The target is the Nudix hydrolase domain of chloroplastic Nudix hydrolase 19 from Arabidopsis thaliana.

Target sequence: PRVDPVVIMLVIDRENDRALLSRQSRYVPRMWSCLAGFIEPGESLEEAVRRETWEETGIEVGDVVYHSSQPWPVGPSSMPCQLMLGFFAFAKTLDINVDKEELEDAQWHSREEVKKALAVAEYRKAQRTAA

Starting minibinder sequence: NSIEEVEKLLKENPDAGQIAYSMYMLSVYLAPKDSGLYEPPSDEKIKKDMKEILKEAKKEADEDEDVAMNYLMLKLAYENKFGEDDDDQ

Co-folded model of the target and the binder:
Amino acid sequence: PRVDPVVIMLVIDRENDRALLSRQSRYVPRMWSCLAGFIEPGESLEEAVRRETWEETGIEVGDVVYHSSQPWPVGPSSMPCQLMLGFFAFAKTLDINVDKEELEDAQWHSREEVKKALAVAEYRKAQRTAA
Amino acid sequence: NSIEEVEKLLKENPDAGQIAYSMYMLSVYLAPKDSGLYEPPSDEKIKKDMKEILKEAKKEADEDEDVAMNYLMLKLAYENKFGEDDDDQ
Repeated sequence: PRVDPVVIMLVIDRENDRALLSRQSRYVPRMWSCLAGFIEPGESLEEAVRRETWEETGIEVGDVVYHSSQPWPVGPSSMPCQLMLGFFAFAKTLDINVDKEELEDAQWHSREEVKKALAVAEYRKAQRTAA
Repeated sequence: NSIEEVEKLLKENPDAGQIAYSMYMLSVYLAPKDSGLYEPPSDEKIKKDMKEILKEAKKEADEDEDVAMNYLMLKLAYENKFGEDDDDQ
């Protein structure tokens, strides 16, 4: 395929002003990032956002709001191309149940913790031990 | 590890785009006030906020490989959306 659509969702706990970030260890140093997943045949983008969020974290999502898209890589490349489709997704439930087959970890981050995650000072944010 | 070596590895990593875009989305999240379900921030606000974070991260990137990684990821996210900065003064 020329372009692989990927939903990227920042799941928000609106009432407590927290964002759900996940960590995957295999490829990149243990960075916190948005949840992401490929679209399944027959799915709308919003359905994929809800399904991926539920499967990976157990969080039910209510409102889903599209923000923007971003191709990668940008410009000529021999690498496979993705079209990343970014969403804000507003949580209806808050109890996280991480699917360890998919994710190393997922945690709610306060707005201040998100600021730290962008600056990368916090690869070592207090990790769950013996989860 | 030099910043150049890390940058080259990131540009060759097929998953780097997803992480860079995640950092862009976090920057968007941080830009608006905490009111409402969705308040689209201006591109100028997002750009300014990302530049401030990049400047702070760059100061530490030479001394800490983990800071260098996030700096480069955010730089890629910034350039994907806004291009490289020019001084048009």

All structures and binding effects here are computed rather than measured, and they may be mistaken.

## Candidate 1: positions 27 and 80

Changing S to E at position 27 and N to H at position 80 gives a candidate that is predicted to bind worse. E27 leans on the target's L118, which serine only grazed, putting a charge beside a greasy side chain. H80 keeps the target's Q70 and W72 but loses V74. The binder also shifts, giving up contacts with the target's Y27 and V120. Either substitution could be responsible, and the starting design remains the parent sequence.

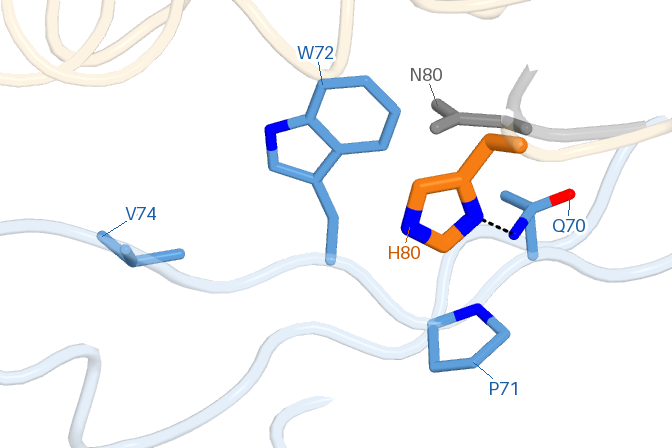
N to H at position 80 beside the target's Q70, W72 and V74, with the old side chain gray, the new one orange and target residues blue. In every panel, a dashed line is a polar contact in that particular model; the discussion ignores those that don't recur across predictions.

## Candidate 2: positions 15 and 23

With D to N at position 15 and M to Y at position 23, the predicted effect is neutral. N15, in a loop, still rests on the target's Y27. Y23, in helix 2, covers the target's M31 and L118 as methionine did, so this hydrophobic patch seems to accept a ring too. Neither substitution is kept.

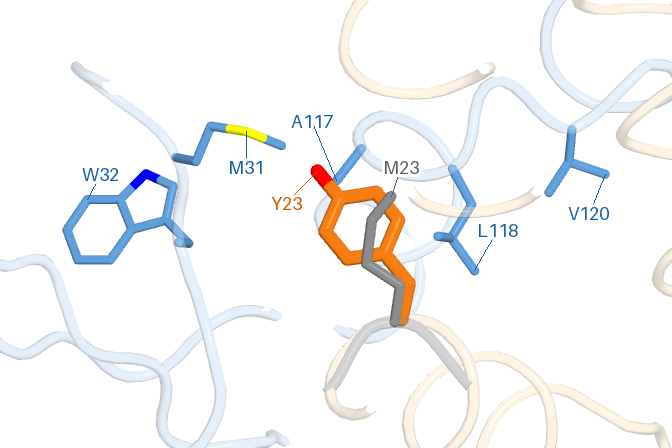
M to Y at position 23, near the target's M31 and L118.

## Candidate 3: positions 30 and 69

Here L to W at position 30 joins M to Y at position 69, and the pair is computed to be unfavorable. Leucine touched the target's V114 and K115, while tryptophan retains only K115. Y69 adds a hydrogen bond to the target's V28 backbone, but the binder's Q18 and Y21 lose theirs to the target's Q82 and G86. The local gain may not repay the disturbance along helix 2, and the parent sequence stands.

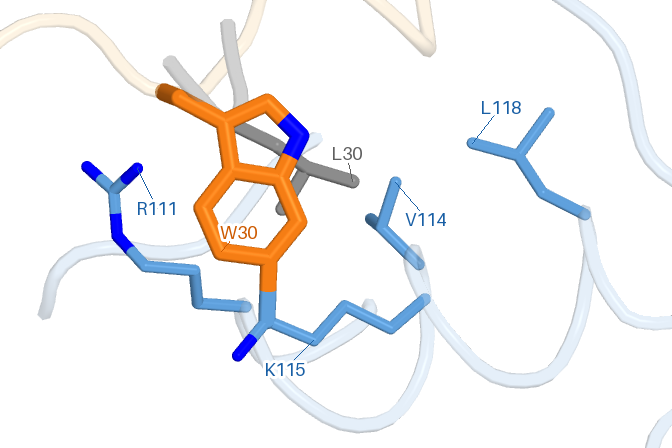
L to W at position 30, with the target's V114 and K115.

## Candidate 4: positions 26 and 57

The candidate with L to A at position 26 and A to F at position 57 ranks lower and is dropped. L26 reached into a hydrophobic cluster formed by the target's L10, L21, V114 and L118, and alanine reaches only L118. F57, in helix 3, makes new contact with the target's L118 and A119. Plausibly, that cannot make up for the space left empty under helix 2.

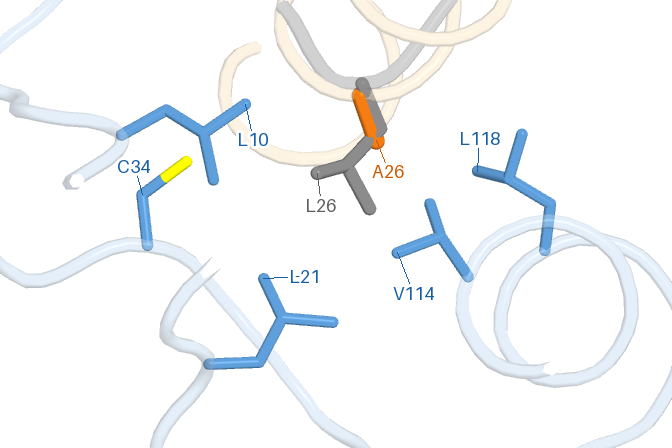
L to A at position 26, facing the target's L10, L21, V114 and L118.

## Candidate 5: positions 18 and 22

Substituting Q to N at position 18 and S to W at position 22 is predicted to be severely damaging. In the parent sequence, Q18 lies against the target's I8 and M84 and hydrogen bonds to Q82. S22 sits against the target's S33 and C34, bonding to the C34 backbone. The discarded candidate has no reliable modelled placement, so its contacts are unknown. Tryptophan may be too large for serine's spot, though shortening residue 18 could also matter.

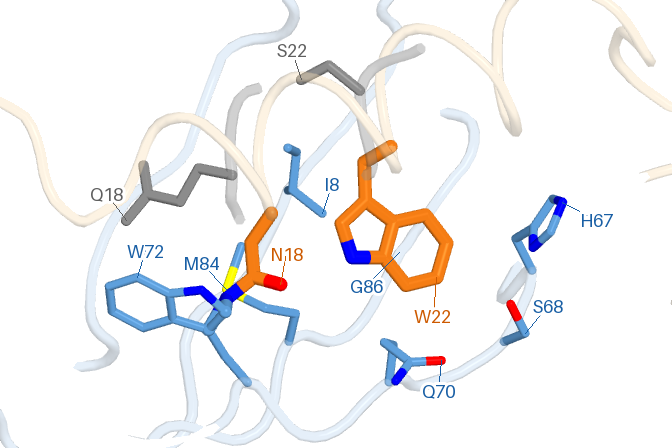
S to W at position 22 and Q to N at position 18, shown with the target's I8, Q70, W72 and M84.

## Candidate 6: positions 19 and 21

Combining I to Y at position 19 with Y to K at position 21 has a negative predicted effect. Y19 keeps the target's M31 and adds S33. K21 preserves tyrosine's contacts with the target's I8, M84 and S68 but loses Q70 and G86. The binder's K81 also lets go of the target's S69 and Q70, possibly because another positive charge is now nearby. The cost cannot be assigned to one substitution, and both are left behind.

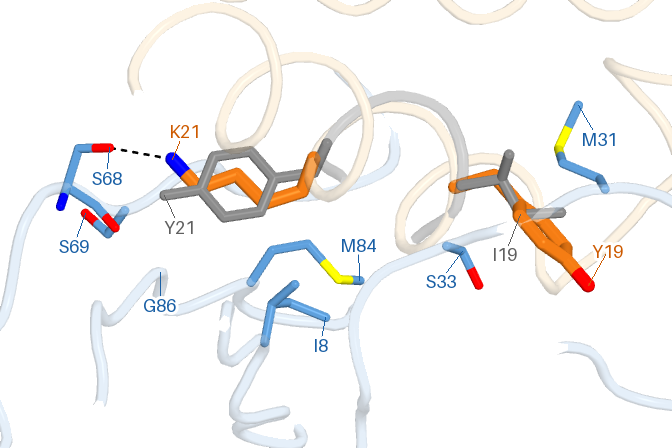
Y to K at position 21 and I to Y at position 19, among the target's I8, M31, S33, S68 and M84.

## Candidate 7: positions 15 and 29

With D to Y at position 15 and Y to L at position 29, the binder is predicted to bind worse. Residue 15 stays on the target's Y27. Y29 did two jobs, nestling among the target's L10, I12, A19, R111 and V114 while hydrogen bonding to D17. Leucine keeps L10, V114 and a backbone bond to R111, but it is shorter and has no hydroxyl for D17. That loss is the likelier cause, and the parent sequence is unchanged.

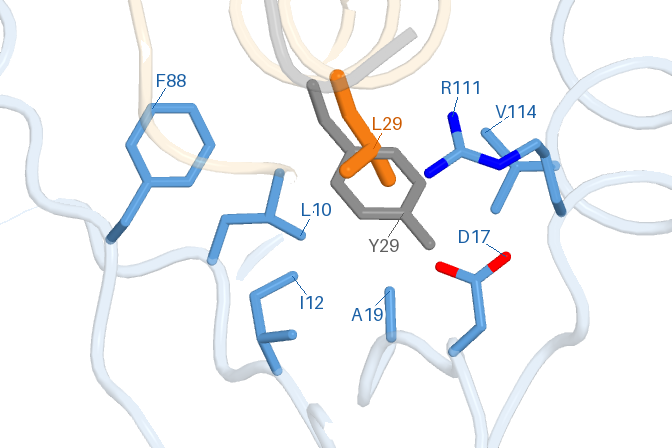
Y to L at position 29, beside the target's L10, I12, D17 and V114.

## Candidate 8: positions 36 and 80

The pairing of G to S at position 36 and N to M at position 80 is predicted to be advantageous. Loop residue 36 has no lasting target contact in either form, although the binder's nearby D34 and L37 now engage the target's R111 and F88. M80, in helix 4, keeps the target's Q70 and W72 and trades V74 for M84. A flexible, nonpolar chain may suit this surface better than asparagine or histidine. Both substitutions enter the parent sequence.

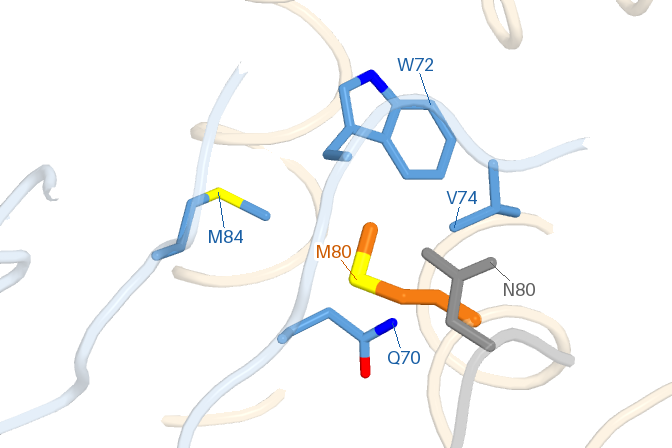
N to M at position 80, with the target's Q70, W72, V74 and M84.

## Candidate 9: positions 26 and 32

Making L to I at position 26 and P to S at position 32 yields a candidate that ranks higher. I26 stays in the target's hydrophobic cluster, touching C34 in place of V114. S32 retains proline's backbone hydrogen bond to the target's R111. Nearby, the binder's L30 and L37 pick up the target's L118 and I12, so the helix end and following loop may settle more snugly. This becomes the parent sequence.

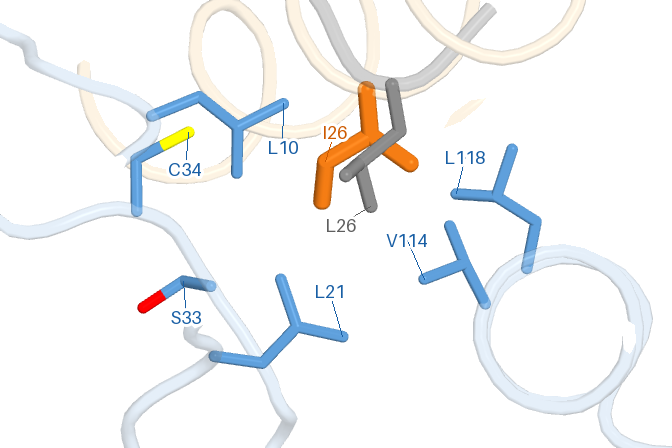
L to I at position 26, among the target's L10, L21, C34 and L118.

## Candidate 10: positions 30 and 36

Next come L to F at position 30 and S to V at position 36, which are predicted to be tolerated. F30 keeps the target's K115 and gains R111, including a backbone hydrogen bond, but leaves V114 and L118. V36 makes no persistent contact, where serine only brushed the target's F90. The exchange looks even, and neither is adopted.

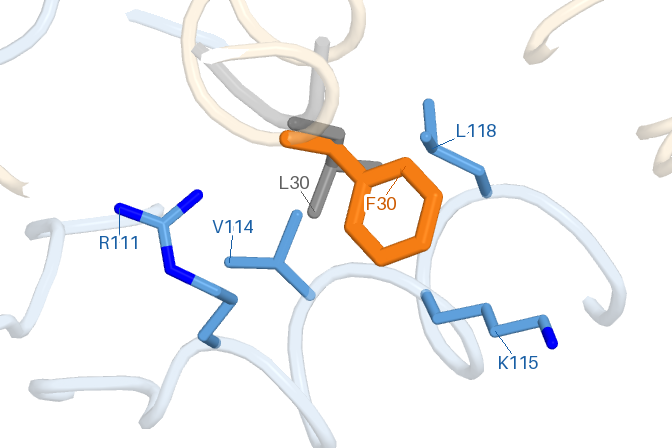
L to F at position 30, near the target's R111, V114, K115 and L118.

## Candidate 11: positions 21 and 26

Predicted binding is about the same after Y to E at position 21 and I to L at position 26. E21 touches only the target's I8 and M84, without tyrosine's hydrogen bonds, and L26 regains its original contacts. The contacts do not explain why losing so much at position 21 costs so little. The parent sequence keeps Y21 and I26.

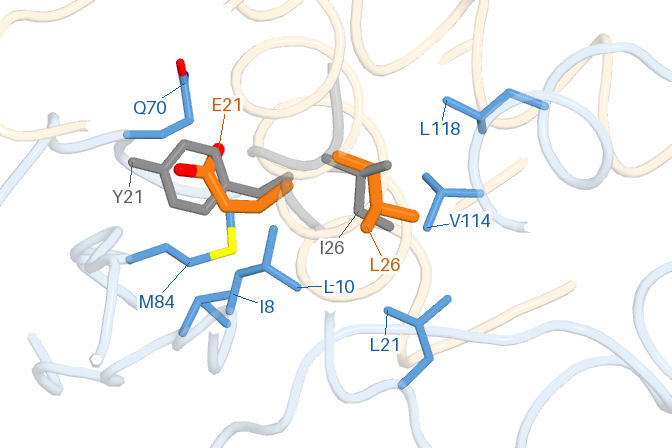
Y to E at position 21 and I to L at position 26, with the target's I8, L10, L21 and M84.

## Candidate 12: positions 21 and 27

A candidate carrying Y to I at position 21 and S to L at position 27 ranks level with the parent sequence and does not replace it. I21 lies on the target's I8, Q70 and M84 with no side-chain hydrogen bonds, again suggesting that tyrosine's are dispensable. L27 meets the target's L118, a natural hydrophobic match that brings no net gain in this pairing.

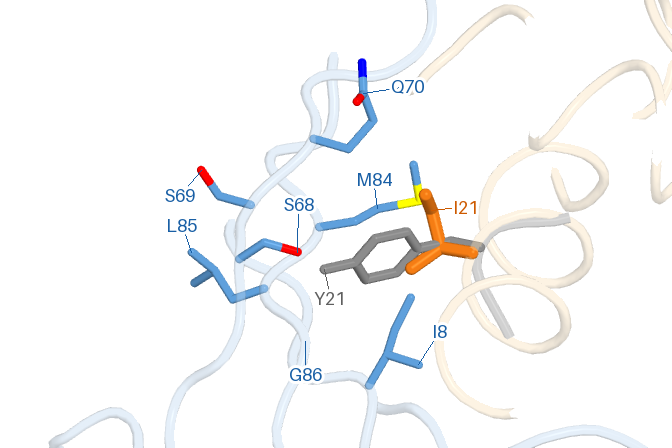
Y to I at position 21, against the target's I8, Q70 and M84.

## Candidate 13: positions 24 and 36

The predicted effect of Y to W at position 24 with S to N at position 36 is negligible. Y24 leaned on and hydrogen bonded to the target's H67, whereas W24 bonds to S68, so one polar partner may stand in for another. N36 stays clear of the target. Neither substitution is carried forward.

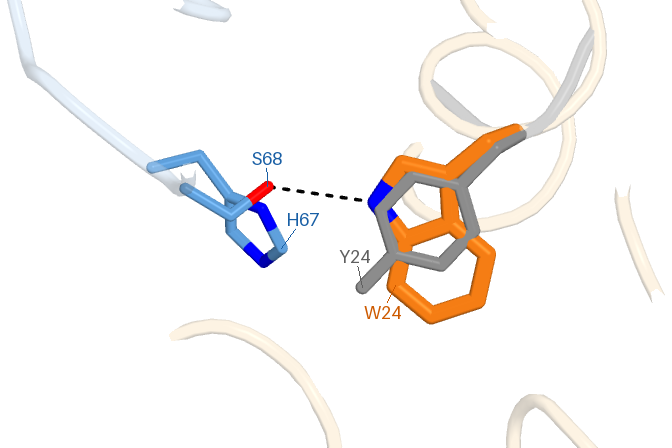
Y to W at position 24, beside the target's H67 and S68.

## Candidate 14: positions 16 and 35

Together, A to R at position 16 and S to G at position 35 are computed to be favorable. R16, early in helix 2, reaches the target's W72, which alanine hardly met, and arginine often pairs well with an aromatic face. G35 gives up serine's contact with the target's R14 and its hydrogen bond to D17. Glycine may let the loop relax, as the binder's Y38 now meets the target's F90. Either could supply the gain, and both join the parent sequence.

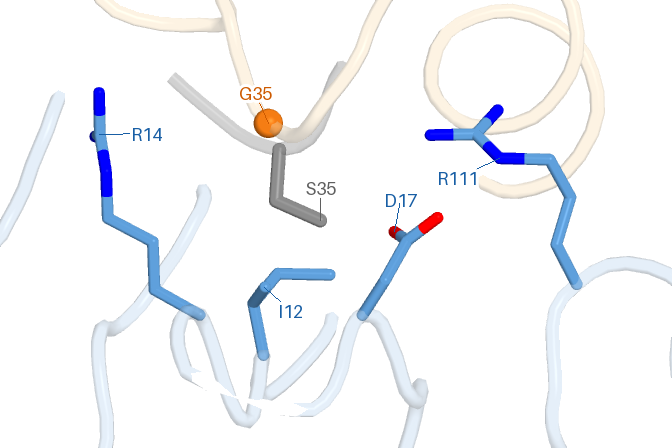
S to G at position 35, near the target's R14, D17 and R111.

## Candidate 15: positions 21 and 40

Introducing Y to F at position 21 and P to F at position 40 leaves predicted binding essentially unchanged. F21 loses the hydrogen bonds but spreads onto the target's S69 and L85. Loop residue F40 covers the target's V65, Y66, H67 and F88, where proline only skimmed H67. The binder's Y24 and Y38 lose hydrogen bonds to the target's H67 and D63, perhaps offsetting the added packing. The parent sequence stays.

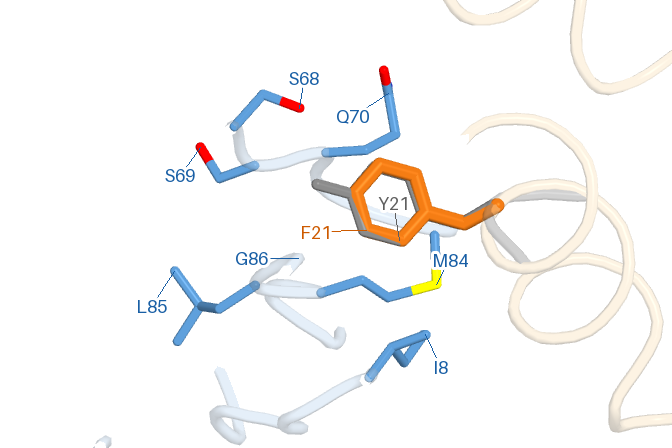
Y to F at position 21, with the target's I8, S69, M84 and L85.

## Candidate 16: positions 40 and 69

This candidate has P to F at position 40 and M to R at position 69, and it ranks about the same, so it is set aside. F40 again covers the target's V65, H67 and F88, and the same hydrogen bonds from the binder's Y24 and Y38 disappear. R69 keeps methionine's contacts with the target's V28 and M31 but brings a positive charge close to the target's R30, which may cancel any benefit.

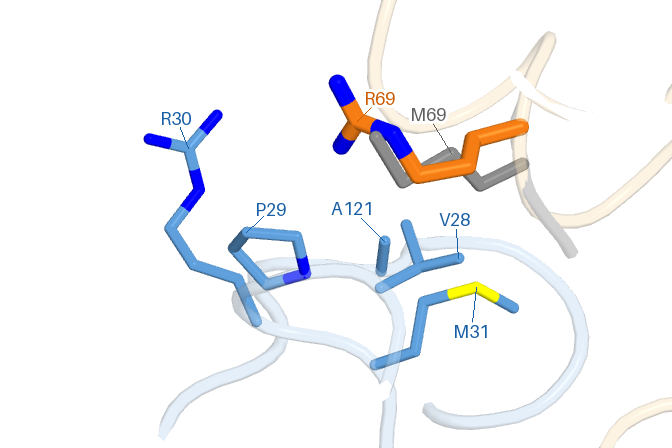
M to R at position 69, near the target's V28, R30 and M31.

## What the target wants

The best design is candidate 14, which is predicted to bind far better than the start. It carries the binder substitutions A to R at position 16, L to I at 26, P to S at 32, S to G at 35, G to S at 36 and N to M at 80.

Final sequence: NSIEEVEKLLKENPDRGQIAYSMYMISVYLASKDGSLYEPPSDEKIKKDMKEILKEAKKEADEDEDVAMNYLMLKLAYEMKFGEDDDDQ

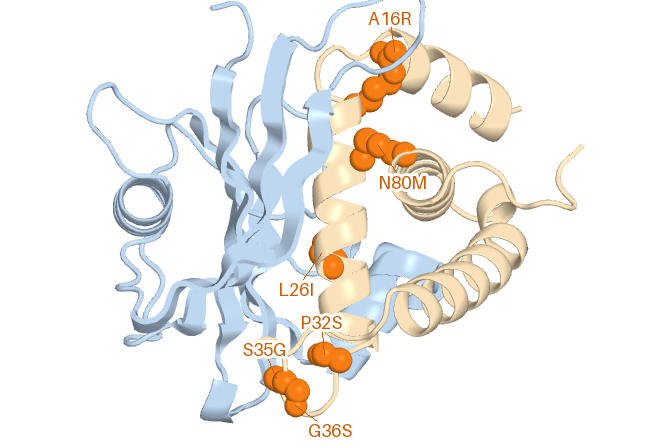
The final complex, with the target pale blue, the binder pale orange and side chains that differ from the start as orange spheres.

The predictions favor an interface built on the binder's helix 2, with Q18 bonding to the target's Q82, a small S22 against C34, and M25 on H67 and F88. Binder position 26 appears to need leucine or isoleucine for the target's L10 and L21, and position 29 a tyrosine that combines packing with bonding to the target's D17. Binder position 21 is more forgiving, provided it still covers the target's I8 and M84.

Around that core, the favored design places R16 and M80 on the target's W72, has serine and glycine in the loop after helix 2, and sets its acidic D64, E65 and D66 against the target's R30, R124 and R128. Since substitutions came in pairs, individual credit is uncertain. The predictions argue most strongly against tryptophan at binder position 22 combined with asparagine at 18, and also against pairs that shrink 26 or 29, or put lysine at 21, glutamate at 27 or tryptophan at 30.